The target was a hydrogenase maturation protease from Alphaproteobacteria, a type of enzyme that trims the large subunit of nickel-iron hydrogenases.

Target sequence: MLLIGYGNPGRGDDGLGPAFSETMAAKGLPSWEIDTDYQLVAEHAFDVSQHDLVVFADAEIGASVPYSFREIKPGAQEVLGSHSLVPETVLALCQTLYGAEPRAYVLGISGKDFGEVKEGLSAEAQANLAEAEGFFLDWAGKLSACTA

The starting design was a helical minibinder of 84 residues: MTEIQEKFEELLQISLEAFAKAKRNGIKPSKEERKAMKDARRIADGEGDEKSAKEIADILIEFNARVLGLSEEKLREKFAFLLQ

A model of the two together, with the target as the first chain:
């Protein structure tokens, strides 16, 4: 199973994705490969193709507080050559280039402050992050119980 | 685009073919090779650490040559700018 947390830690609450994935990496989750990246790129499609299940975690402005969690399908995203891809586009590339169809989810963690170059998360984002972490650990734990 | 960005874009197009062939043939790229692929994309997009360019190019050139059956010497000549 693959977790990709992405966003810019130097841009306030846009650091939510990296903060989430780094916390999960520090816990040492069995059966999970955990990547932290600045943004999604087309080359993520290969890594995604190596797993049966993938979770994309990032900051979302206007997402449901504290977070949203949804299954996604390969998207009808037409933006090729974009340097800033969305998870559905990475899945579409995964299918087109590598013939793989993993199950995929987006964990969107609510954030507000993506403004000036700034280190650290807002107090609201820290609370939302903690809620998302608790959810993911419970959800991932249930996956292991089902597949064991 | 700078010359380093252009050269990494060219190298990445070859690497795309190599990674697709590796998938089809059951060859598993190493963690370092997969990381180099993404790091090269960051440099090609102007957001990477160019001080790592030689190391990234070395990894991808060797991988591309091995998987695609290309001359490593000829690839190193083609991408010599990245290996400086």
């Amino acid at each position: 199973m693959l977790l990709i947390g992405y966003g810019n830690p130097g841009r306030g609450d846009d650091g939510l994705g990296p903060a989430f994935s780094e916390t999960m990496a520090a816990k040492g989750l069995p059966s999970w490969e955990i990547d932290t990246d600045y943004q999604l790129v087309a080359e993520h499609a290969f890594d995604v193709s190596q797993h049966d299940l993938v979770v994309f975690a990032d900051a979302e402005i206007g997402a449901s507080v504290p977070y949203s969690f949804r299954e996604i399908k390969p998207g009808a995203q037409e933006v090729l050559g974009s340097h800033s891809l969305v998870p559905e586009t990475v899945l579409a590339l995964c299918q087109t280039l590598y013939g793989a169809e993993p199950r995929a989810y987006v964990l969107g963690i609510s954030g507000k402050d993506f403004g000036e170059v700034k280190e650290g998360l807002s107090a609201e984002a820290q609370a939302n992050l903690a809620e998302a972490e608790g959810f993911f650990l419970d959800w991932a734990g249930k996956l292991s119980a089902c597949t064991a | 685009m700078t010359e380093i960005q252009e050269k990494f874009e060219e190298l990445l197009q070859i690497s795309l073919e190599a990674f697709a062939k590796a998938k089809r043939n059951g060859i598993k790229p190493s963690k370092e090779e997969r990381k180099a692929m993404k790091d090269a994309r960051r440099i090609a997009d102007g957001e990477g650490d160019e001080k790592s360019a030689k190391e990234i190019a070395d990894i991808l050139i060797e991988f591309n040559a091995r998987v695609l059956g290309l001359s490593e010497e000829k690839l190193r000549e083609k991408f010599a700018f990245l290996l400086q």

The site on the target was strongly acidic, with E33, D35 and D37 in strand structure and E43 and D47 on a helix. Target F46 and Y98 offered aromatic surface, while Q39, V41 and H83 lay in loops. The starting binder met the acids with R34, K38, R41 and R42 from helix 2, and the aromatic rings with F19 and K23 from helix 1 and P29 from the following loop. All structures and outcomes described here were computed, not measured.

## Round 1: M37K

With M37K, in binder helix 2, the predicted interface ranked far below that of the starting design, which remained the reference, meaning the best design so far. The methionine had rested against target E43, whereas the lysine variant could not be placed reliably. A positive charge beside a glutamate looks attractive, but this position may have needed a nonpolar side chain for packing.

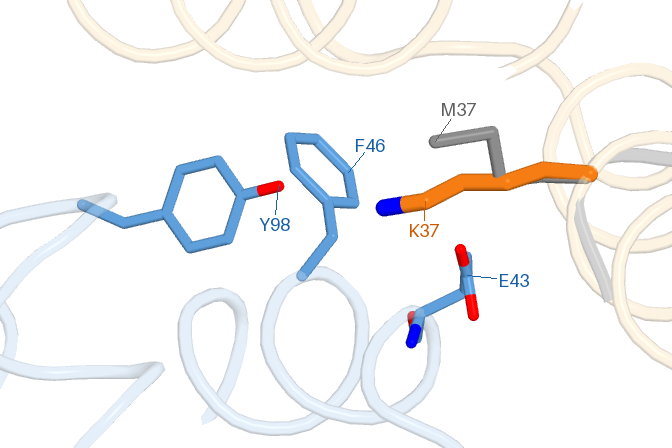
M37K laid onto the earlier pose, with the old side chain in gray, the new one in orange, and target E43, F46 and Y98 in blue. The close-ups each come from a single predicted structure, whose polar contacts are dashed; only those that persist from model to model count as bonds in the text.

## Round 2: M37V and E47N

With M37V in helix 2 and E47N in the loop after it, the modelled complex strengthened, and both changes entered the reference. Valine kept the contact with target E43. Binder position 47 traded a hydrogen bond to target Q39 for a backbone hydrogen bond with target Y38, which binder R42 now also touched. Removing a negative charge near an acidic surface may have helped, as may the more compact valine, but neither change was tested alone.

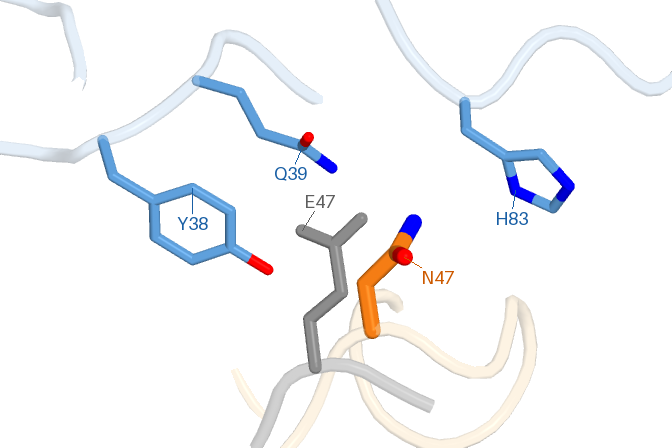
E47N shown with target Y38, Q39 and H83.

## Round 3: K38R

K38R, in helix 2, was predicted to be highly detrimental to binding and was not kept. The lysine had formed salt bridges with target D35 and D47 while lying against V41, E43 and H44. Arginine retained most of this, but paired with target D37 in place of D35. So small a rearrangement did not explain so large a loss, although the broader guanidinium group may have fitted less well.

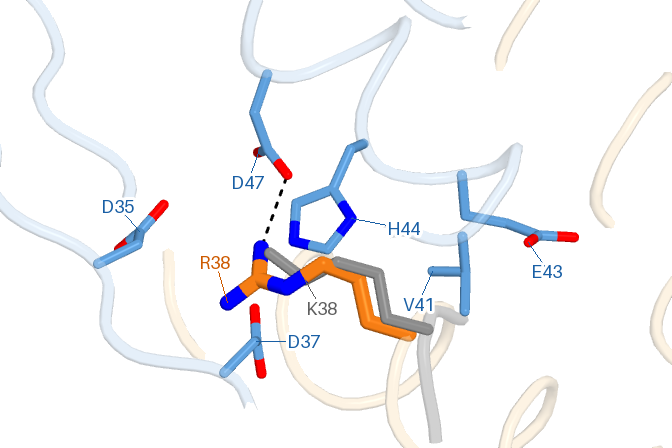
K38R among target D35, D37, V41, E43, H44 and D47.

## Round 4: F63H

F63H, in helix 3, neither helped nor hurt computed binding to any clear degree. Neither phenylalanine nor histidine made lasting contact with the target, consistent with a position outside the interface. The reference kept F63.

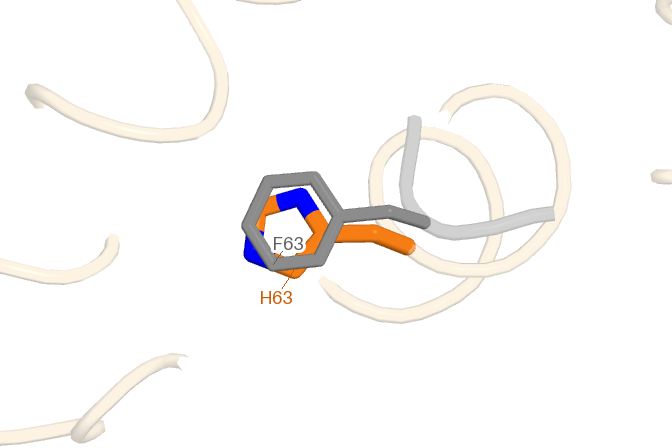
F63H, with no target residue near enough to be drawn.

## Round 5: K23V and P29I

The variant with K23V in helix 1 and P29I in the adjoining loop was expected to bind far less avidly than the reference, and was dropped. Valine touched target F46 and Y98 but could not supply the lysine's hydrogen bond to the backbone of target S49. Isoleucine, like proline, lay against target F46.

The binder also shifted. Its L12, L16 and A20 gained contact with target E43, A42 and L97, respectively, while its R34 lost packing against target D47 and its K38 against target V41 and E43. The gains on helix 1 apparently did not repay the losses.

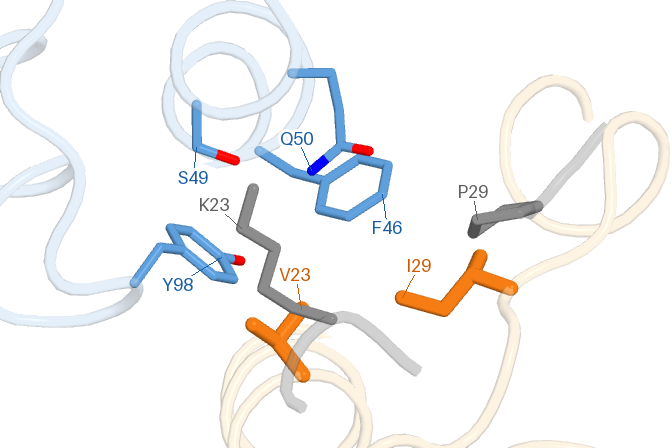
K23V and P29I beside target F46, S49, Q50 and Y98.

## Round 6: K23F

The computed interface for K23F was far worse than that of the reference, so lysine stayed. Binder K23 had packed against target Y98 and donated a hydrogen bond to the backbone of target S49. Phenylalanine cannot make that bond, but the variant gave no trustworthy bound arrangement, leaving the cause uncertain.

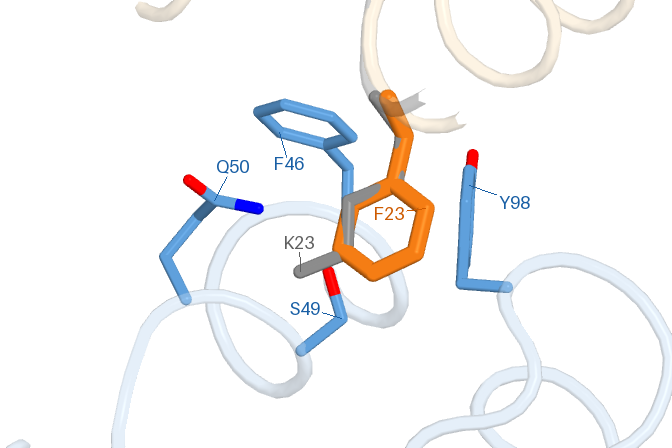
K23F shown with target F46, S49, Q50 and Y98.

## Round 7: K23S and R34K

Owing to K23S in helix 1 and R34K in helix 2, the predicted complex weakened, and neither was retained. Serine still touched target Y98 but made no bond to S49. Lysine at binder position 34 kept the salt bridge to target E33 and the contact with F46, while losing D47. Binder N47 also lost its backbone hydrogen bond with target Y38. Arginine may have been better at spanning two acids, though the paired changes prevented a firm assignment.

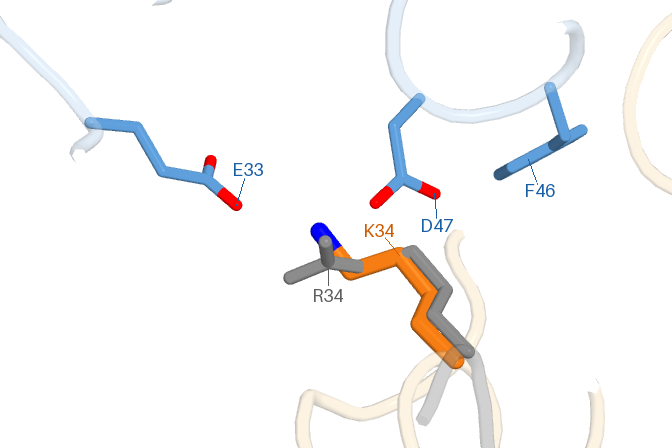
R34K next to target E33, F46 and D47.

## Round 8: F19M

F19M, in helix 1, was predicted to be very harmful to binding and was set aside. The binder's phenylalanine had packed against target F46, and with methionine no dependable placement emerged. A flexible chain was plausibly a poor substitute for a rigid ring facing another ring, even though both are hydrophobic.

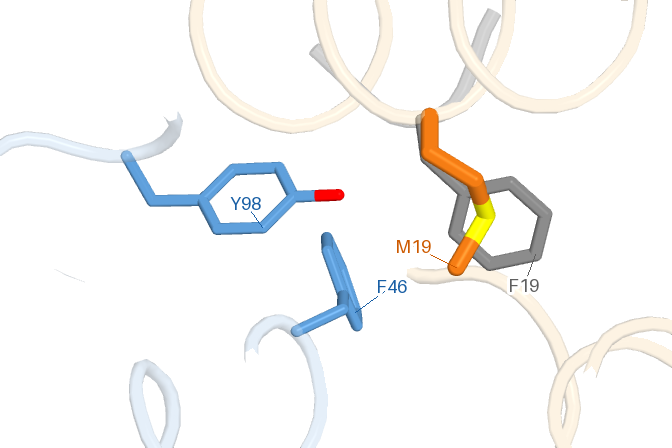
F19M near target F46 and Y98.

## Round 9: P29L and D45I

Binding was modelled for P29L in the loop and D45I in helix 2, which together hurt it, so the reference stood. Locally little changed: binder position 29 still met target F46, and position 45 still met target H83. Elsewhere, binder F19 gained target Y98, and binder R34 lost its packing on target F46 and its salt bridge to D47. It paired instead with target D35, which binder K38 gave up. This reshuffling of charged partners may have caused the decline.

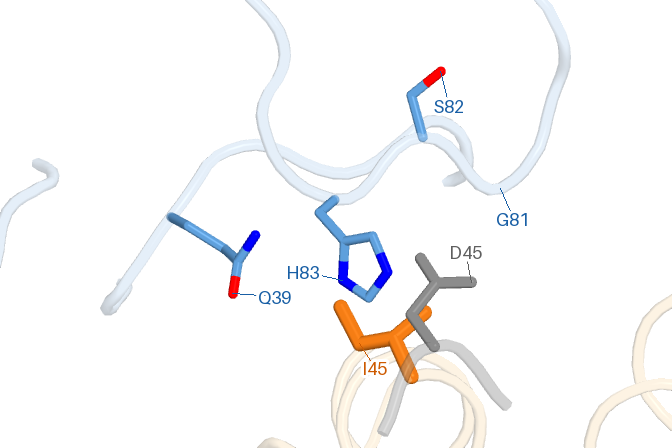
D45I with target Q39, G81, S82 and H83.

## Round 10: F19M and A20F

The variant carrying F19M and A20F, neighbours in helix 1, was predicted to bind much less tightly than the reference and was discarded. Methionine did reach target F46 this time, but the new phenylalanine only grazed target L97 and Y98. Binder L16 lost target L97, while binder R42 gained a hydrogen bond to the backbone of target Q39. Since F19M had already fared badly alone, the round showed only that A20F did not rescue it.

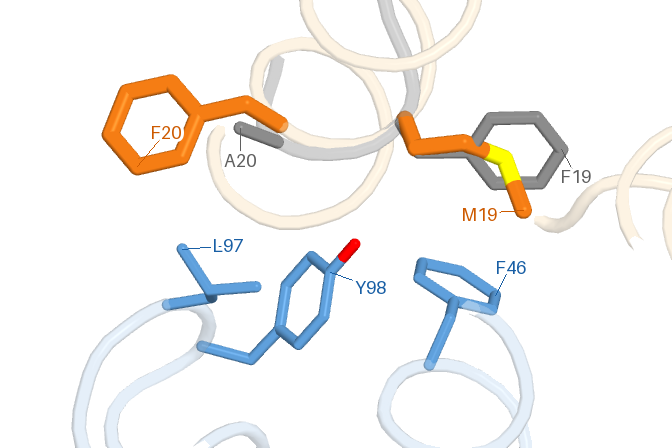
F19M and A20F alongside target F46, L97 and Y98.

## Round 11: A20Q

With A20Q, in helix 1, the predicted interface ranked far above the reference, and this variant took its place. Alanine had scarcely reached target Y98. Glutamine lay against that ring and formed a hydrogen bond to the backbone of target L97. As the only change, it earned the credit, probably because its length supplied packing and carried its amide to a main-chain partner.

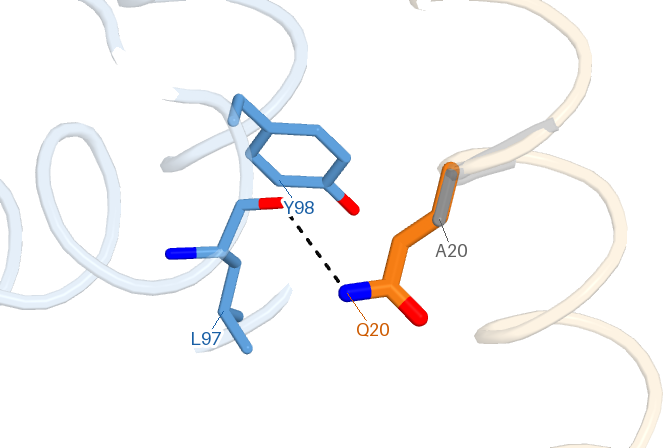
A20Q beside target L97 and Y98.

## Round 12: F79R

Owing to F79R, in helix 4, the modelled complex weakened sharply, and the change was rejected. Binder F79 had made no persistent target contact, yet the arginine variant could not be positioned with confidence. Interface contacts did not explain this; the phenylalanine may have supported the binder's own fold.

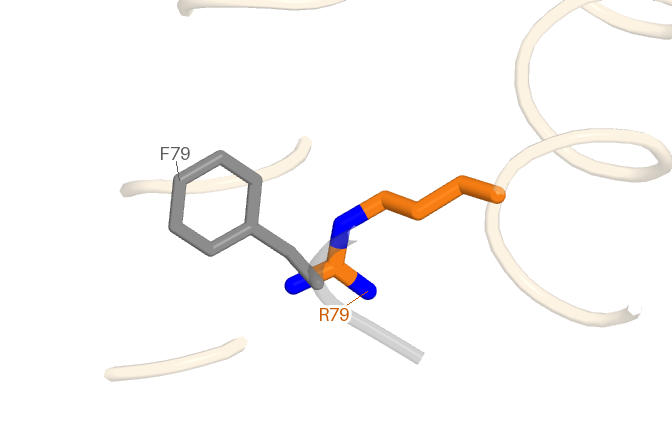
F79R laid onto the earlier pose, with no target residue close enough to show.

## Round 13: K23A and R42P

K23A in helix 1, combined with R42P in helix 2, was computed to be strongly detrimental, and the pair was not kept. Alanine touched target F46 and Y98 but lacked the bond to S49, and proline gave up the salt bridge to target D37. Proline also has no backbone amide hydrogen and may have distorted the helix facing the target's acids. Either change could have contributed.

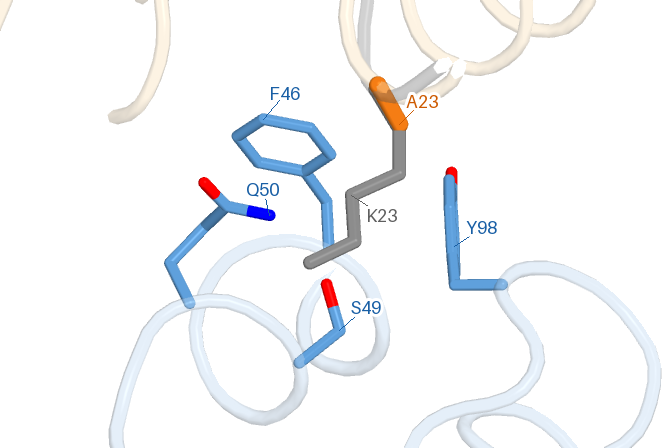
K23A with target F46, S49, Q50 and Y98.

## Round 14: E10L and A36E

E10L in helix 1 and A36E in helix 2 together greatly hurt predicted binding, leaving the reference unchanged. Neither position steadily touched the target before or after, so the contacts offered no explanation. Altered packing within the binder was one possibility, and an added negative charge on the helix approaching the acidic site was another.

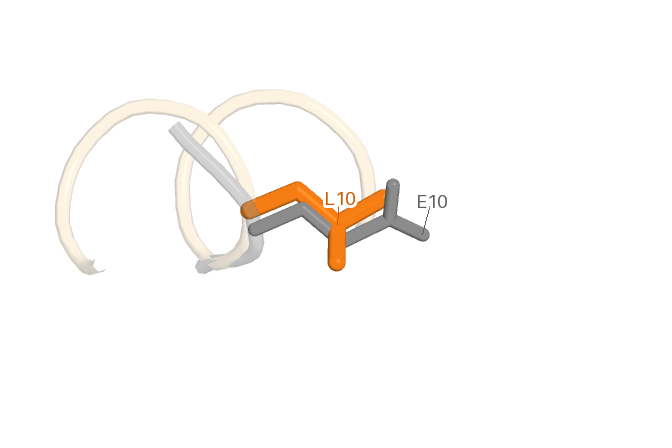
E10L, with no target residue within drawing distance.

## Round 15: K31L and V37M

The variant with K31L and V37M, both in helix 2, was expected to bind far less avidly than the reference and went no further. Binder K31 had no stable target partner, V37 had rested on target E43, and the variant's placement was unreliable. Methionine at 37 had been compatible with the starting pose, which cast some suspicion on K31L or the combination without settling the matter.

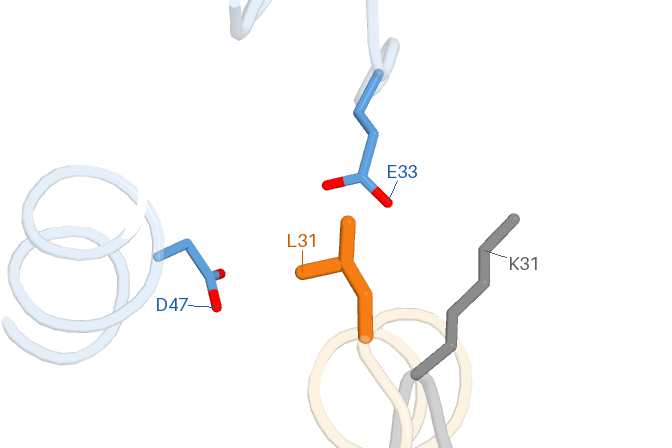
K31L shown with target E33 and D47.

## Round 16: Q20I and V37M

The computed interface for Q20I in helix 1 with V37M in helix 2 was worse than that of the reference, which kept Q20 and V37. Isoleucine preserved packing against target Y98 but could not bond to the L97 backbone, and binder L16 also lost target L97. Methionine met target E43, as valine had. The result fitted a role for the glutamine amide, although V37M may have shared the cost.

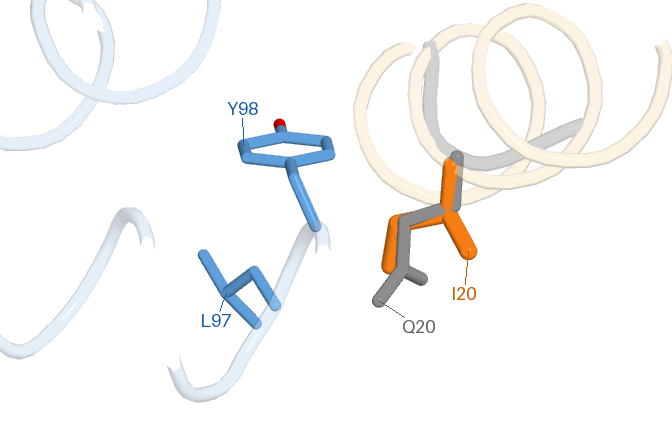
Q20I next to target L97 and Y98.

## Round 17: K38R with Q20 present

With K38R, now made in the reference containing Q20, the predicted complex weakened greatly, and lysine was retained. Arginine formed salt bridges to target D35, D37 and D47 and kept the packing on V41, E43 and H44. It therefore held every partner of the lysine and added another, so lost contacts could not explain the result. Together with round 3, this suggested that side-chain shape mattered more here than an extra salt bridge.

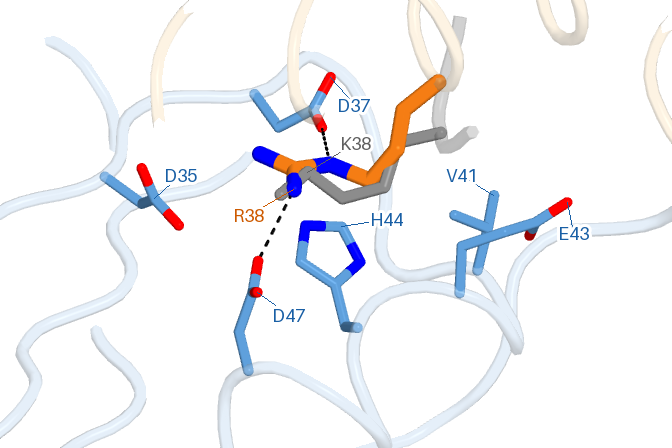
K38R shown with target D35, D37, V41, E43, H44 and D47.

## Round 18: K38I and N47Q

K38I in helix 2, paired with N47Q in the following loop, was predicted to be severely detrimental, and both were dropped. Isoleucine lost the salt bridges to target D35 and D47 and merely brushed E43, and the binder adopted a different pose. Binder N47 had by now only a faint contact with target Q39, and glutamine held none steadily. Removal of the well-connected lysine seemed the likelier cause, though it was not isolated.

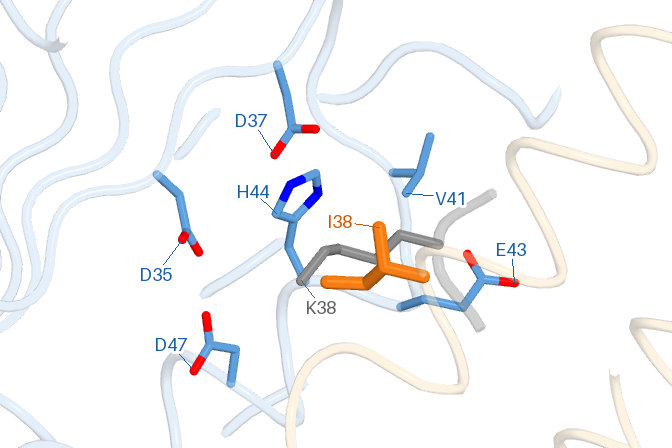
K38I with target D35, D37, V41, E43, H44 and D47.

## Round 19: K23F with Q20 present

Binding was modelled again for K23F, which this time neither clearly helped nor hurt it, so the reference kept lysine. Phenylalanine exchanged the backbone hydrogen bond for packing across target F46, S49 and Y98, while binder K38 lost its salt bridge to target D35. The same change had fared far worse in round 6, and the two backgrounds differed only by A20Q. Binder Q20 may have secured helix 1 well enough to make the lysine's bond replaceable.

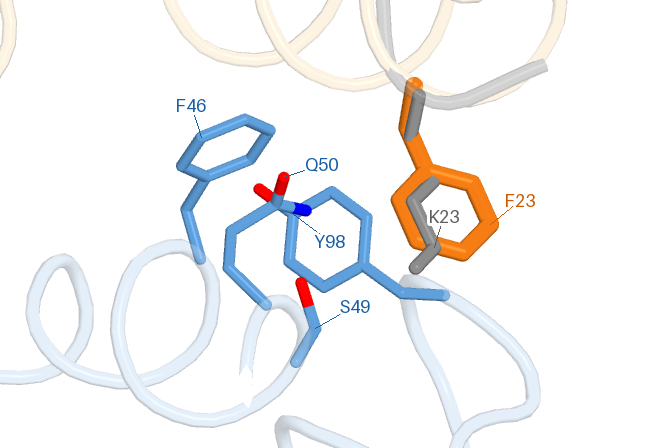
K23F beside target F46, S49, Q50 and Y98.

## The final design

The best design was the one from round 11, carrying A20Q, M37V and E47N. It ranked far above the start, with a confidently predicted interface.

Final sequence: MTEIQEKFEELLQISLEAFQKAKRNGIKPSKEERKAVKDARRIADGNGDEKSAKEIADILIEFNARVLGLSEEKLREKFAFLLQ

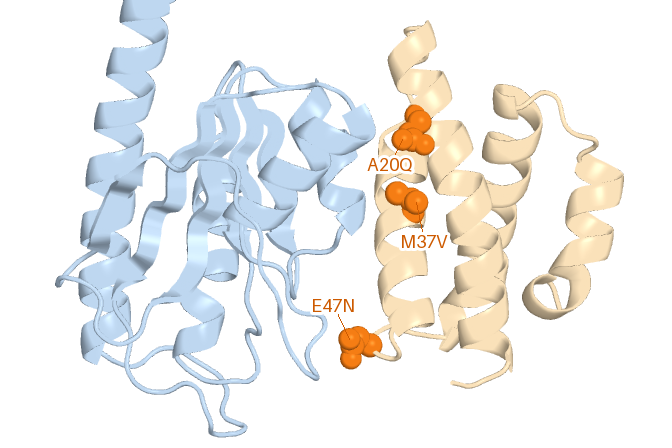
The whole final complex, with the target in pale blue, the binder in pale orange, and side chains that differ from the start as orange spheres.

## What this target wants from a binder

The predictions favored a basic helix laid across the target's acids. Binder R34 paired with target E33 and D47, binder K38 with target D35 and D47, binder R41 with target E43, and binder R42 with target D37. Lysine at 38 had the clearest support, since even arginine fared badly in both backgrounds. R34 and R42 were changed only alongside other positions, and R41 was never varied. Binder position 37 appeared to suit a nonpolar side chain, and valine there was favored jointly with a neutral asparagine at 47.

On the aromatic side, the favored design placed binder F19 and P29 against target F46, and binder L16 against target L97. Glutamine at binder position 20, packing on target Y98 and bonding to the L97 backbone, gave the only gain traced to a single change. Lysine was the dependable choice at binder position 23, with phenylalanine tolerated only once Q20 was present.

The predictions argued against lysine at binder position 37, methionine at 19 and replacement of K38. Small residues at 23 and proline within helix 2 were also disfavored, though only in paired changes. Positions away from the target called for care as well: F63H was tolerated, but the predictions strongly preferred phenylalanine to arginine at binder position 79.